Q: What is the starting design, and how does it sit on its target?

A: It is an 85-residue minibinder against a quinone reductase from Alphaproteobacteria.

Target: MSGLPKLLGISGSLRSGAFSTAVLEALKVAIASKAELTVLTLNDVPLYNQDEDGATQPSGAAALRAAIAAADGVIFASPEYNYGPSGALKNAIDWGSRPYAKGALLGKPALVITSSPGSTGGIRAQAQVRESLSAAGARVVTYPHLAIPNVGDKIKDGAFADEKTQSFVTGGVDALLKEIRLTALAKSA

Starting binder: HMSAADFLRLMAEAFSGSPVGDFFYYYLSDAVDNDNEISDDDIEAILDAVEDYLREARRQNGDDDGDDDDDYNIFQALRRRFRRQ

In silico complex, binder last:
Amino acid sequence: MSGLPKLLGISGSLRSGAFSTAVLEALKVAIASKAELTVLTLNDVPLYNQDEDGATQPSGAAALRAAIAAADGVIFASPEYNYGPSGALKNAIDWGSRPYAKGALLGKPALVITSSPGSTGGIRAQAQVRESLSAAGARVVTYPHLAIPNVGDKIKDGAFADEKTQSFVTGGVDALLKEIRLTALAKSA
Amino acid sequence: HMSAADFLRLMAEAFSGSPVGDFFYYYLSDAVDNDNEISDDDIEAILDAVEDYLREARRQNGDDDGDDDDDYNIFQALRRRFRRQ
Repeated sequence: MSGLPKLLGISGSLRSGAFSTAVLEALKVAIASKAELTVLTLNDVPLYNQDEDGATQPSGAAALRAAIAAADGVIFASPEYNYGPSGALKNAIDWGSRPYAKGALLGKPALVITSSPGSTGGIRAQAQVRESLSAAGARVVTYPHLAIPNVGDKIKDGAFADEKTQSFVTGGVDALLKEIRLTALAKSA
Repeated sequence: HMSAADFLRLMAEAFSGSPVGDFFYYYLSDAVDNDNEISDDDIEAILDAVEDYLREARRQNGDDDGDDDDDYNIFQALRRRFRRQ
């Protein structure tokens, strides 16, 4: 058995310099003693097309599914666009939910983080992401919903700039790690 | 009428020492530090998320008789007071 749990952080933003990506990179640093976090962007993941999900599949979708399957838990970081997640993030959930009842997300411990420059931190997107993950069979962690308001002020030089934000987000990761431990114990009976 | 900041403070105090209290302290602190006014619609969205969390927490812990719902009931009572003002 290797040491630390392996976490996958999926950024729902495609652009360079995106806050969702920055949150995950800051979290990677903040939790380095507790878990190994790998950050994945979705630039190479095409829109879900069932015609392309058969004997072969696009390489970006295959890589996403493999990364989800290999992870002990997944962290989804999304902006809020029109009260929902980014289209890229929803699309990643679509790929991760298939094949039906056998997708890489089935049974996977998952944590949801939203962020925005606004005062709610994307709190409205939380419900849609959590509903989609739940429908995909992921084990969404129960924790106060992690929305980061005014996110531009919360990240500096690749790290969380304020202790309250770092504490709130790392508390959510602690809950994810607990879910991962419970899942591992259930399997080893 | 109670300001958004005063309401967040009331909620943080009512749930002091719990994850919900920490959640409200987080939003209160951010509102103060950024001199933000949080709209009634934004407060309602935040409260919807807390309600969803409290329902999730109830499911995870099991509901063995309903007497363990004090946090949910306190939350709903305080939420009704905010809506009436």

All structures and outcomes here are model predictions, untested by experiment.

The binder's second and third helices form the interface. On the second, Phe23 lies against the target's Ile123, Pro144 and Phe168, while Tyr26 and Asp30 meet the target around Pro149 and Lys154. On the third, Asp42 forms a salt bridge with the target's Arg124, and Tyr53 covers a target loop from Thr142 to Pro144.

Q: What does S29D/N34E/V50A do to this binder?

A: Predicted binding stays about the same. On the second helix, Asp29 trades serine's hydrogen bond to the target's Lys164 for a salt bridge, but Phe23 loses the target's Phe168. Neither Glu34 nor Ala50 makes a lasting contact. The starting design remains the running best.

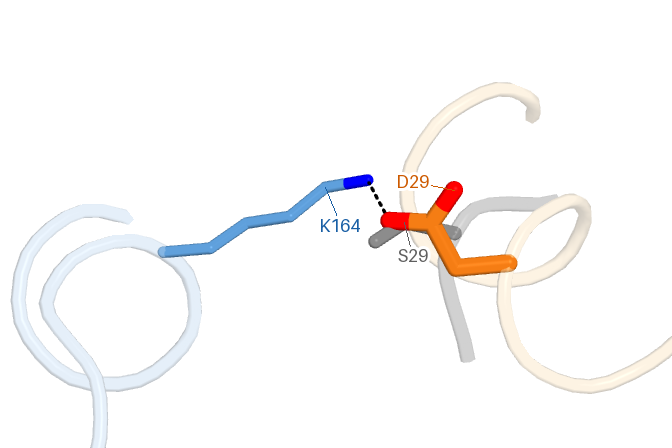
S29D beside the target's Lys164, with the old side chain gray, the new one orange and target residues blue. These views use one predicted model apiece and draw its polar contacts as dashes; the description keeps to bonds found in a majority of the models.

Q: What about E56L, on the third helix?

A: It is predicted to weaken binding greatly, and is dropped. Glu56 rests against the target's Thr142, whereas Leu56 meets the target's Ala127 in a different pose. A hydrophobic side chain here may favor another placement of the binder.

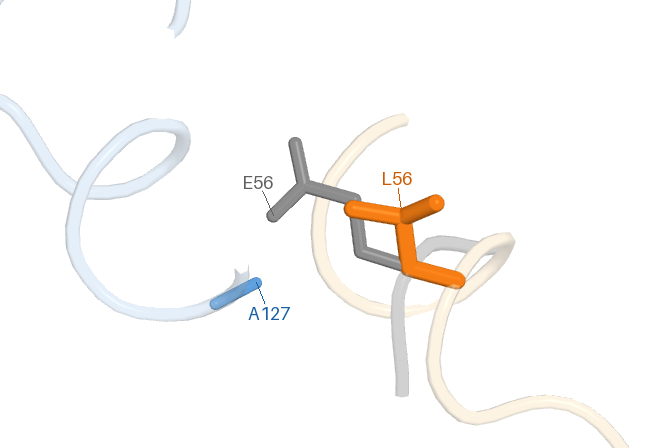
E56L near the target's Ala127, with the old binder laid onto the new pose.

Q: How does Y26F/I46P/E56K fare?

A: Predicted binding is far weaker, and no reliable pose emerges. Phe26 lacks the hydroxyl that bonds to the target's Lys154 and Thr165, proline may disrupt the third helix, and Lys56 reverses a charge beside the target's Thr142. Any of these could contribute.

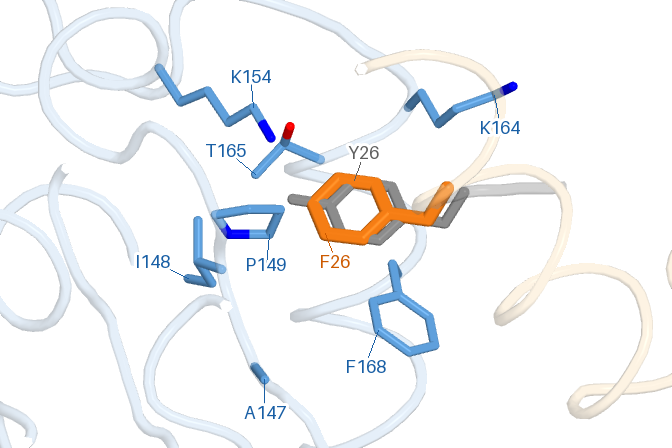
Y26F among the target's Pro149, Lys154, Lys164, Thr165 and Phe168.

Q: And S3T/A4G/E56D?

A: It makes little difference to predicted binding and is not kept. Binder positions 3 and 4 stay clear of the target. The shorter Asp56 only grazes the target's Thr142, and Phe23 loses the target's Ile123. Close contact at 56 therefore seems dispensable, at least when the residue stays acidic.

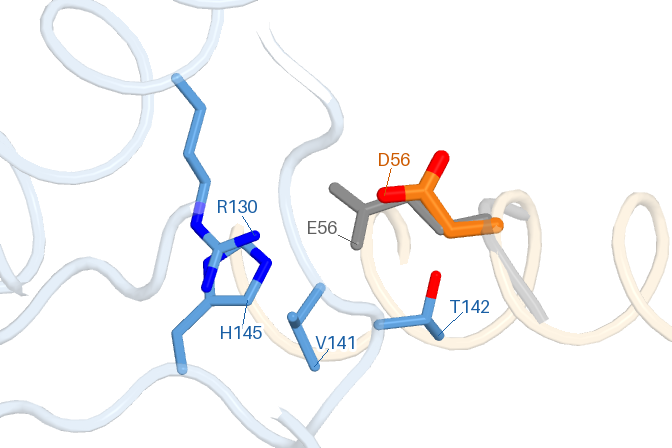
E56D near the target's Arg130, Thr142 and His145.

Q: What happens with N36Y, in the loop between the interface helices?

A: This mutation is predicted to strengthen binding and gives a new running best. Asn36 hardly reaches the target's Ser119 and Asn150, but tyrosine lies against the former and hydrogen-bonds to the latter. Its longer reach probably helps anchor the loop. The binder's Pro19 also gains contact with the target's Tyr143.

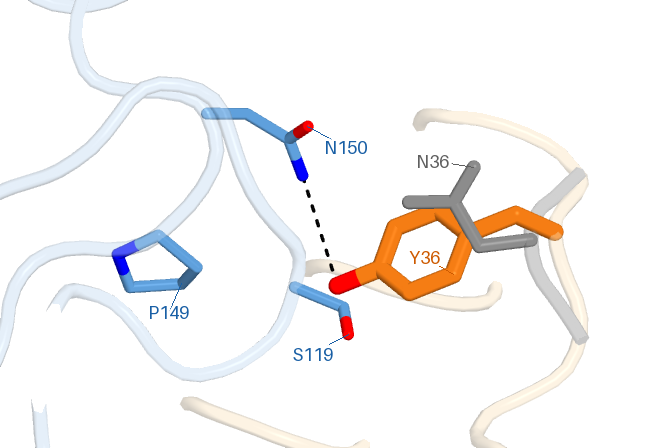
N36Y beside the target's Ser119, Pro149 and Asn150.

Q: With Tyr36 in place, what does Y53R do?

A: It is predicted to weaken binding sharply. Tyr53, on the third helix, spans the target's Thr142, Tyr143 and Pro144. Arginine keeps only Thr142, hydrogen-bonding to its backbone, and the binder's Gln60 loses that residue. Despite some gains elsewhere, a flexible, charged chain seems a poor substitute for a flat ring. Tyr53 stays.

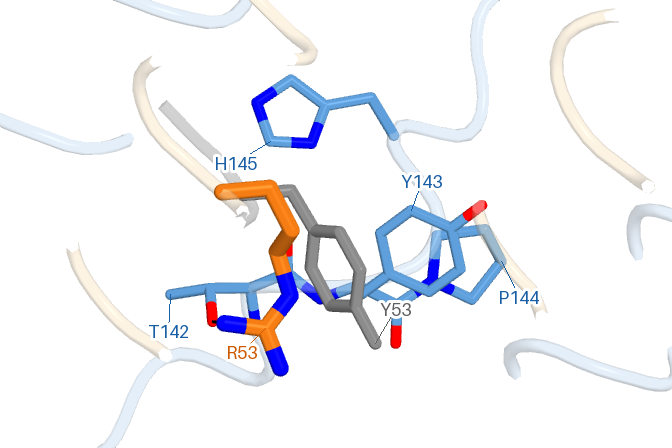
Y53R along the target loop from Thr142 to His145.

Q: What is the outcome for Y36N/D42N/D52R?

A: Binding is expected to be much weaker than for the running best. Restoring Asn36 undoes the earlier loop contacts. Asn42 still hydrogen-bonds to the target's Ser119 and Arg124 but cannot form the salt bridge, while Arg52 settles against the target's Ala127. The lost charge pair is a plausible contributor, though it is not isolated.

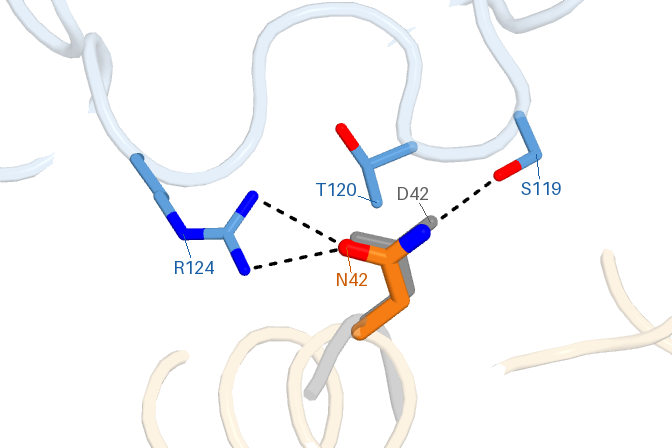
D42N beside the target's Ser119, Thr120 and Arg124.

Q: How about D30P/D42H/A45L?

A: This variant is predicted to weaken binding severely, with no dependable pose. It removes the acids that pair with the target's Lys154 and Arg124, puts proline in the second helix, and adds bulk where Ala45 meets the target's Arg124. Their separate effects are unknown.

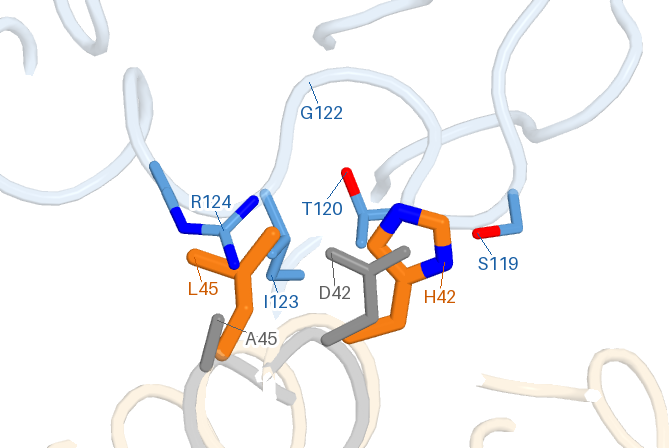
D42H and A45L near the target's Ser119, Thr120 and Arg124, with the variant laid onto the earlier design's pose.

Q: What does D41E/Y53H/A57V do on the third helix?

A: Predicted binding is essentially unchanged, so the running best stands. Glu41 keeps the hydrogen bond to the target's Arg124, which uses the binder's backbone, and Val57, like alanine, only brushes the target's Thr142. His53 covers the same target residues as tyrosine, supporting the idea that a ring suits this loop.

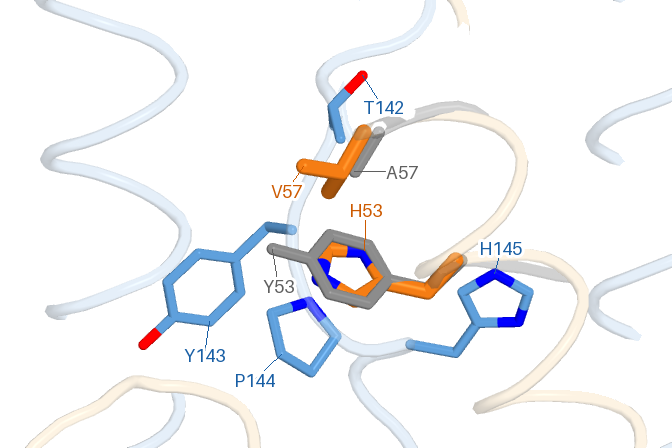
Y53H and A57V by the target's Thr142, Tyr143, Pro144 and His145.

Q: What comes of A5L/Y27F/Y36Q?

A: Together they are predicted to strengthen binding, and this becomes the running best. On the second helix, Phe27 gives up tyrosine's hydrogen bonds to the backbone of the target's Thr120 and Ala147, but nestles against both and Pro149. Gln36 preserves the contacts with the target's Ser119 and Asn150, so an aromatic ring seems unnecessary there. The binder's Asn34 now rests against that same asparagine, while Leu5 lies away from the interface. No single mutation can be credited.

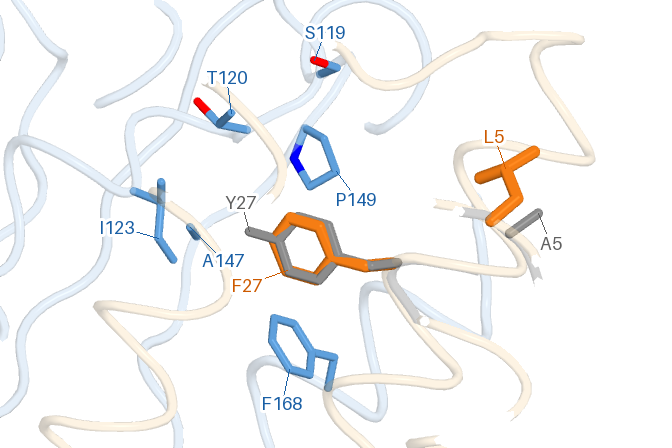
Y27F and A5L, with the target's Thr120, Ala147 and Pro149 among the residues drawn.

Q: From that design, what does I46L do?

A: It leaves predicted binding about level and is not adopted. On the third helix, leucine sits more closely against the target's Thr120 and Ile123 than isoleucine does, but either hydrophobic shape appears adequate.

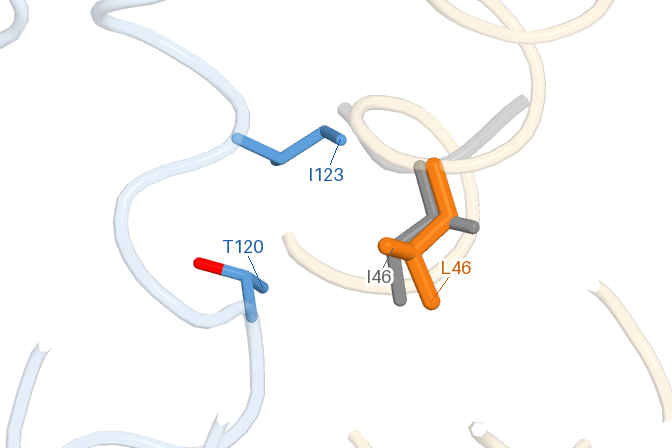
I46L beside the target's Thr120 and Ile123.

Q: And D52E, further along that helix?

A: Again, predicted binding hardly moves. The longer glutamate reaches the target's His145, which aspartate only skims, but this contact seems to add little. Asp52 stays.

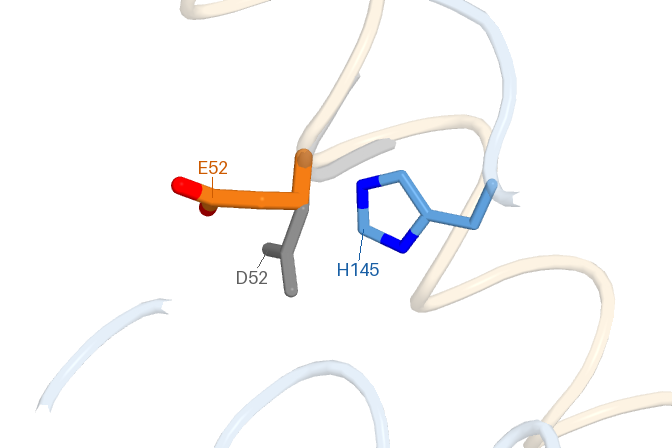
D52E next to the target's His145.

Q: What does F27M change?

A: No real shift in binding is predicted. Methionine keeps contact with the target's Thr120 and Pro149 while losing Ala147, suggesting that a flexible nonpolar chain can stand in for the ring. Phe27 is retained.

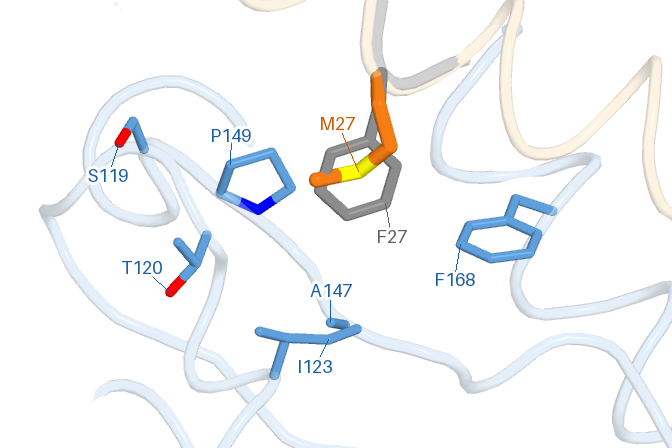
F27M near the target's Thr120, Ala147 and Pro149.

Q: How does Y25N/I43L/D52E compare?

A: It is predicted to bind about as well as the running best, which stands. Binder positions 25 and 43 belong to the interface helices but make no sustained target contact before or after. Glu52 again meets the target's His145 without evident benefit.

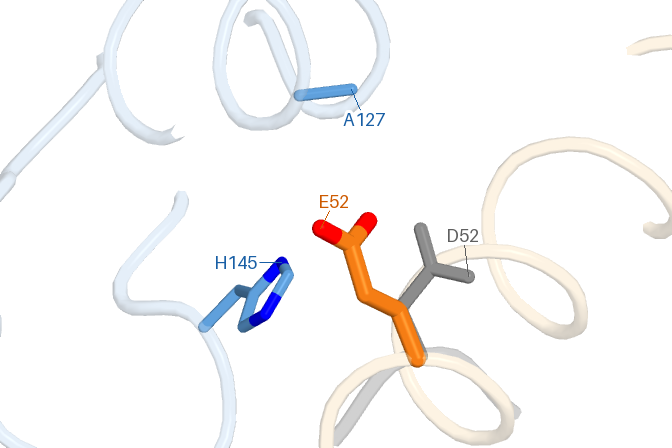
D52E near the target's Ala127 and His145.

Q: What about D71E, on the fourth helix?

A: It is predicted to weaken binding substantially and is dropped. Neither acid has a lasting contact with the target, so the contacts do not explain this result.

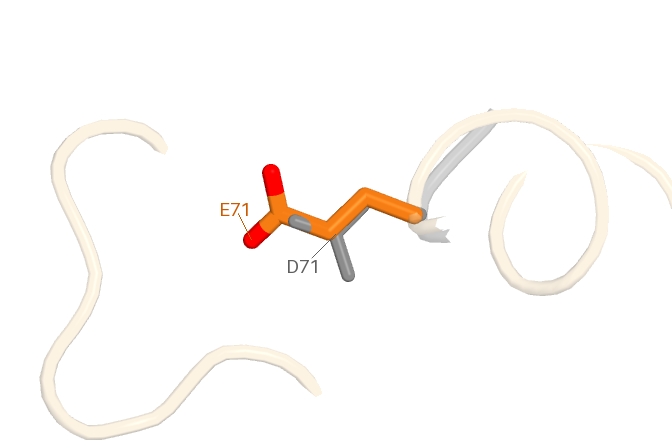
D71E, with the old binder laid onto the new pose and no target residue near enough to draw.

Q: What happens with D6E/N34K/D52E?

A: Predicted binding falls a long way. Lys34, on the second helix, keeps contact with the target's Asn150 and adds a salt bridge to its Asp153, but the binder's Asp30 loses the target's Pro149. Glu6 is away from the interface, and Glu52 meets the target's His145 as before. Since D52E alone is neutral, the cost probably involves one or both of the others.

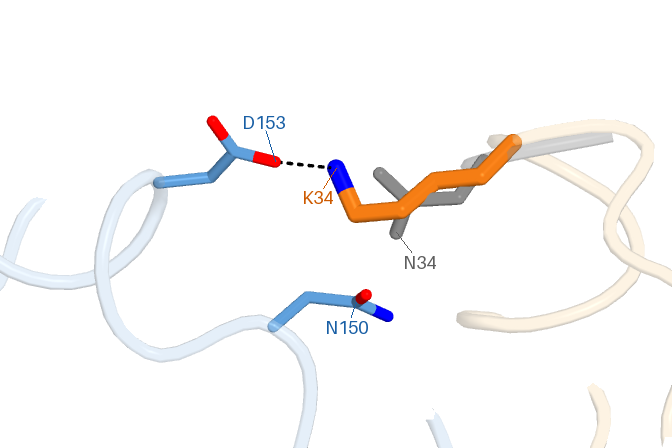
N34K beside the target's Asn150 and Asp153.

Q: How does Y26E fare?

A: It is predicted to weaken binding drastically, leaving no trustworthy pose. Tyr26 lies against the target's Pro149, Lys164, Thr165 and Phe168 and hydrogen-bonds to Lys154 and Thr165. Glutamate might seem suited to those lysines, but it probably cannot replace the ring's broad surface and the hydroxyl at its tip.

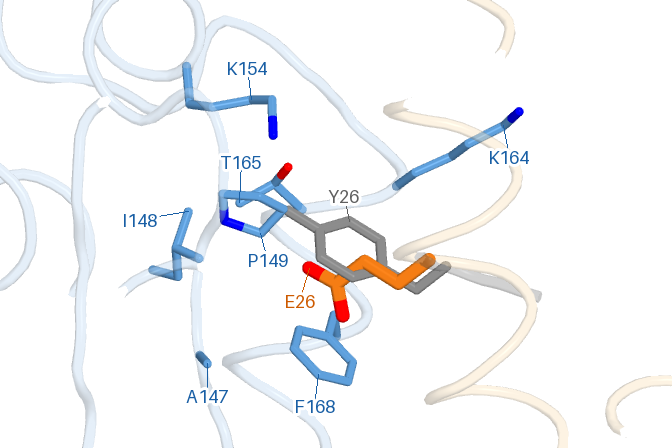
Y26E among the target's Pro149, Lys154, Lys164, Thr165 and Phe168, with the variant laid onto the earlier design's pose.

Q: And F23K/Y26F/D42E?

A: Much weaker binding is predicted, again without a reliable pose. Lys23 brings charge to a position facing the target's hydrophobic Ile123, Pro144 and Phe168. Phe26 lacks the hydrogen-bonding hydroxyl, and Glu42 lengthens the acid paired with the target's Arg124. Both variants containing Y26F fare badly, but neither isolates it.

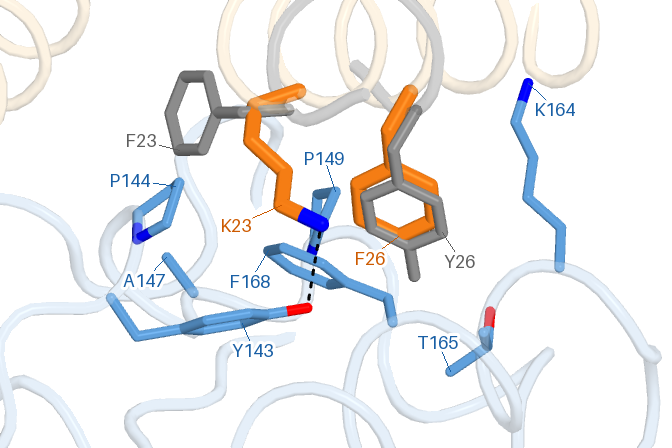
Y26F and F23K near the target's Pro144, Pro149, Thr165 and Phe168.

Q: Which design is best overall?

A: The one carrying A5L/Y27F/N36Q relative to the start. It is predicted to strengthen binding over the starting design, and its interface is modelled with confidence.

Final binder: HMSALDFLRLMAEAFSGSPVGDFFYYFLSDAVDNDQEISDDDIEAILDAVEDYLREARRQNGDDDGDDDDDYNIFQALRRRFRRQ

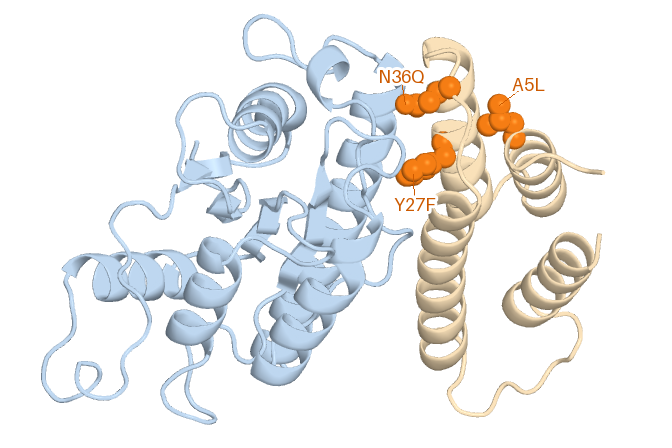
The whole final complex, with the target pale blue, the binder pale orange and side chains that differ from the start as orange spheres.

Q: What does this target want from a binder?

A: The predictions favor an aromatic core on the binder's second helix. Tyr26 has the clearest support, with its ring against the target's Pro149 and Phe168 and its hydroxyl bonded to Lys154 and Thr165. Beside it, Phe23 covers a hydrophobic patch, and position 27 accepts phenylalanine or methionine. On the third helix, position 53 suits a ring, tyrosine or histidine, over the target's Thr142 to Pro144.

Around that core, binder position 36 favors a side chain that is long and polar enough to engage the target's Ser119 and Asn150, such as glutamine or tyrosine. Asp30 and Asp42 pair with the target's Lys154 and Arg124 and look worth keeping, though they are only ever changed alongside other residues.

The predictions argue against Glu26, Arg53, Leu56 and, for unclear reasons, Glu71 in the binder, and less directly against prolines in the interface helices. Extra contacts at 46 or 52 bring no evident gain, and variants with new salt bridges at 29 or 34 do no better than those without.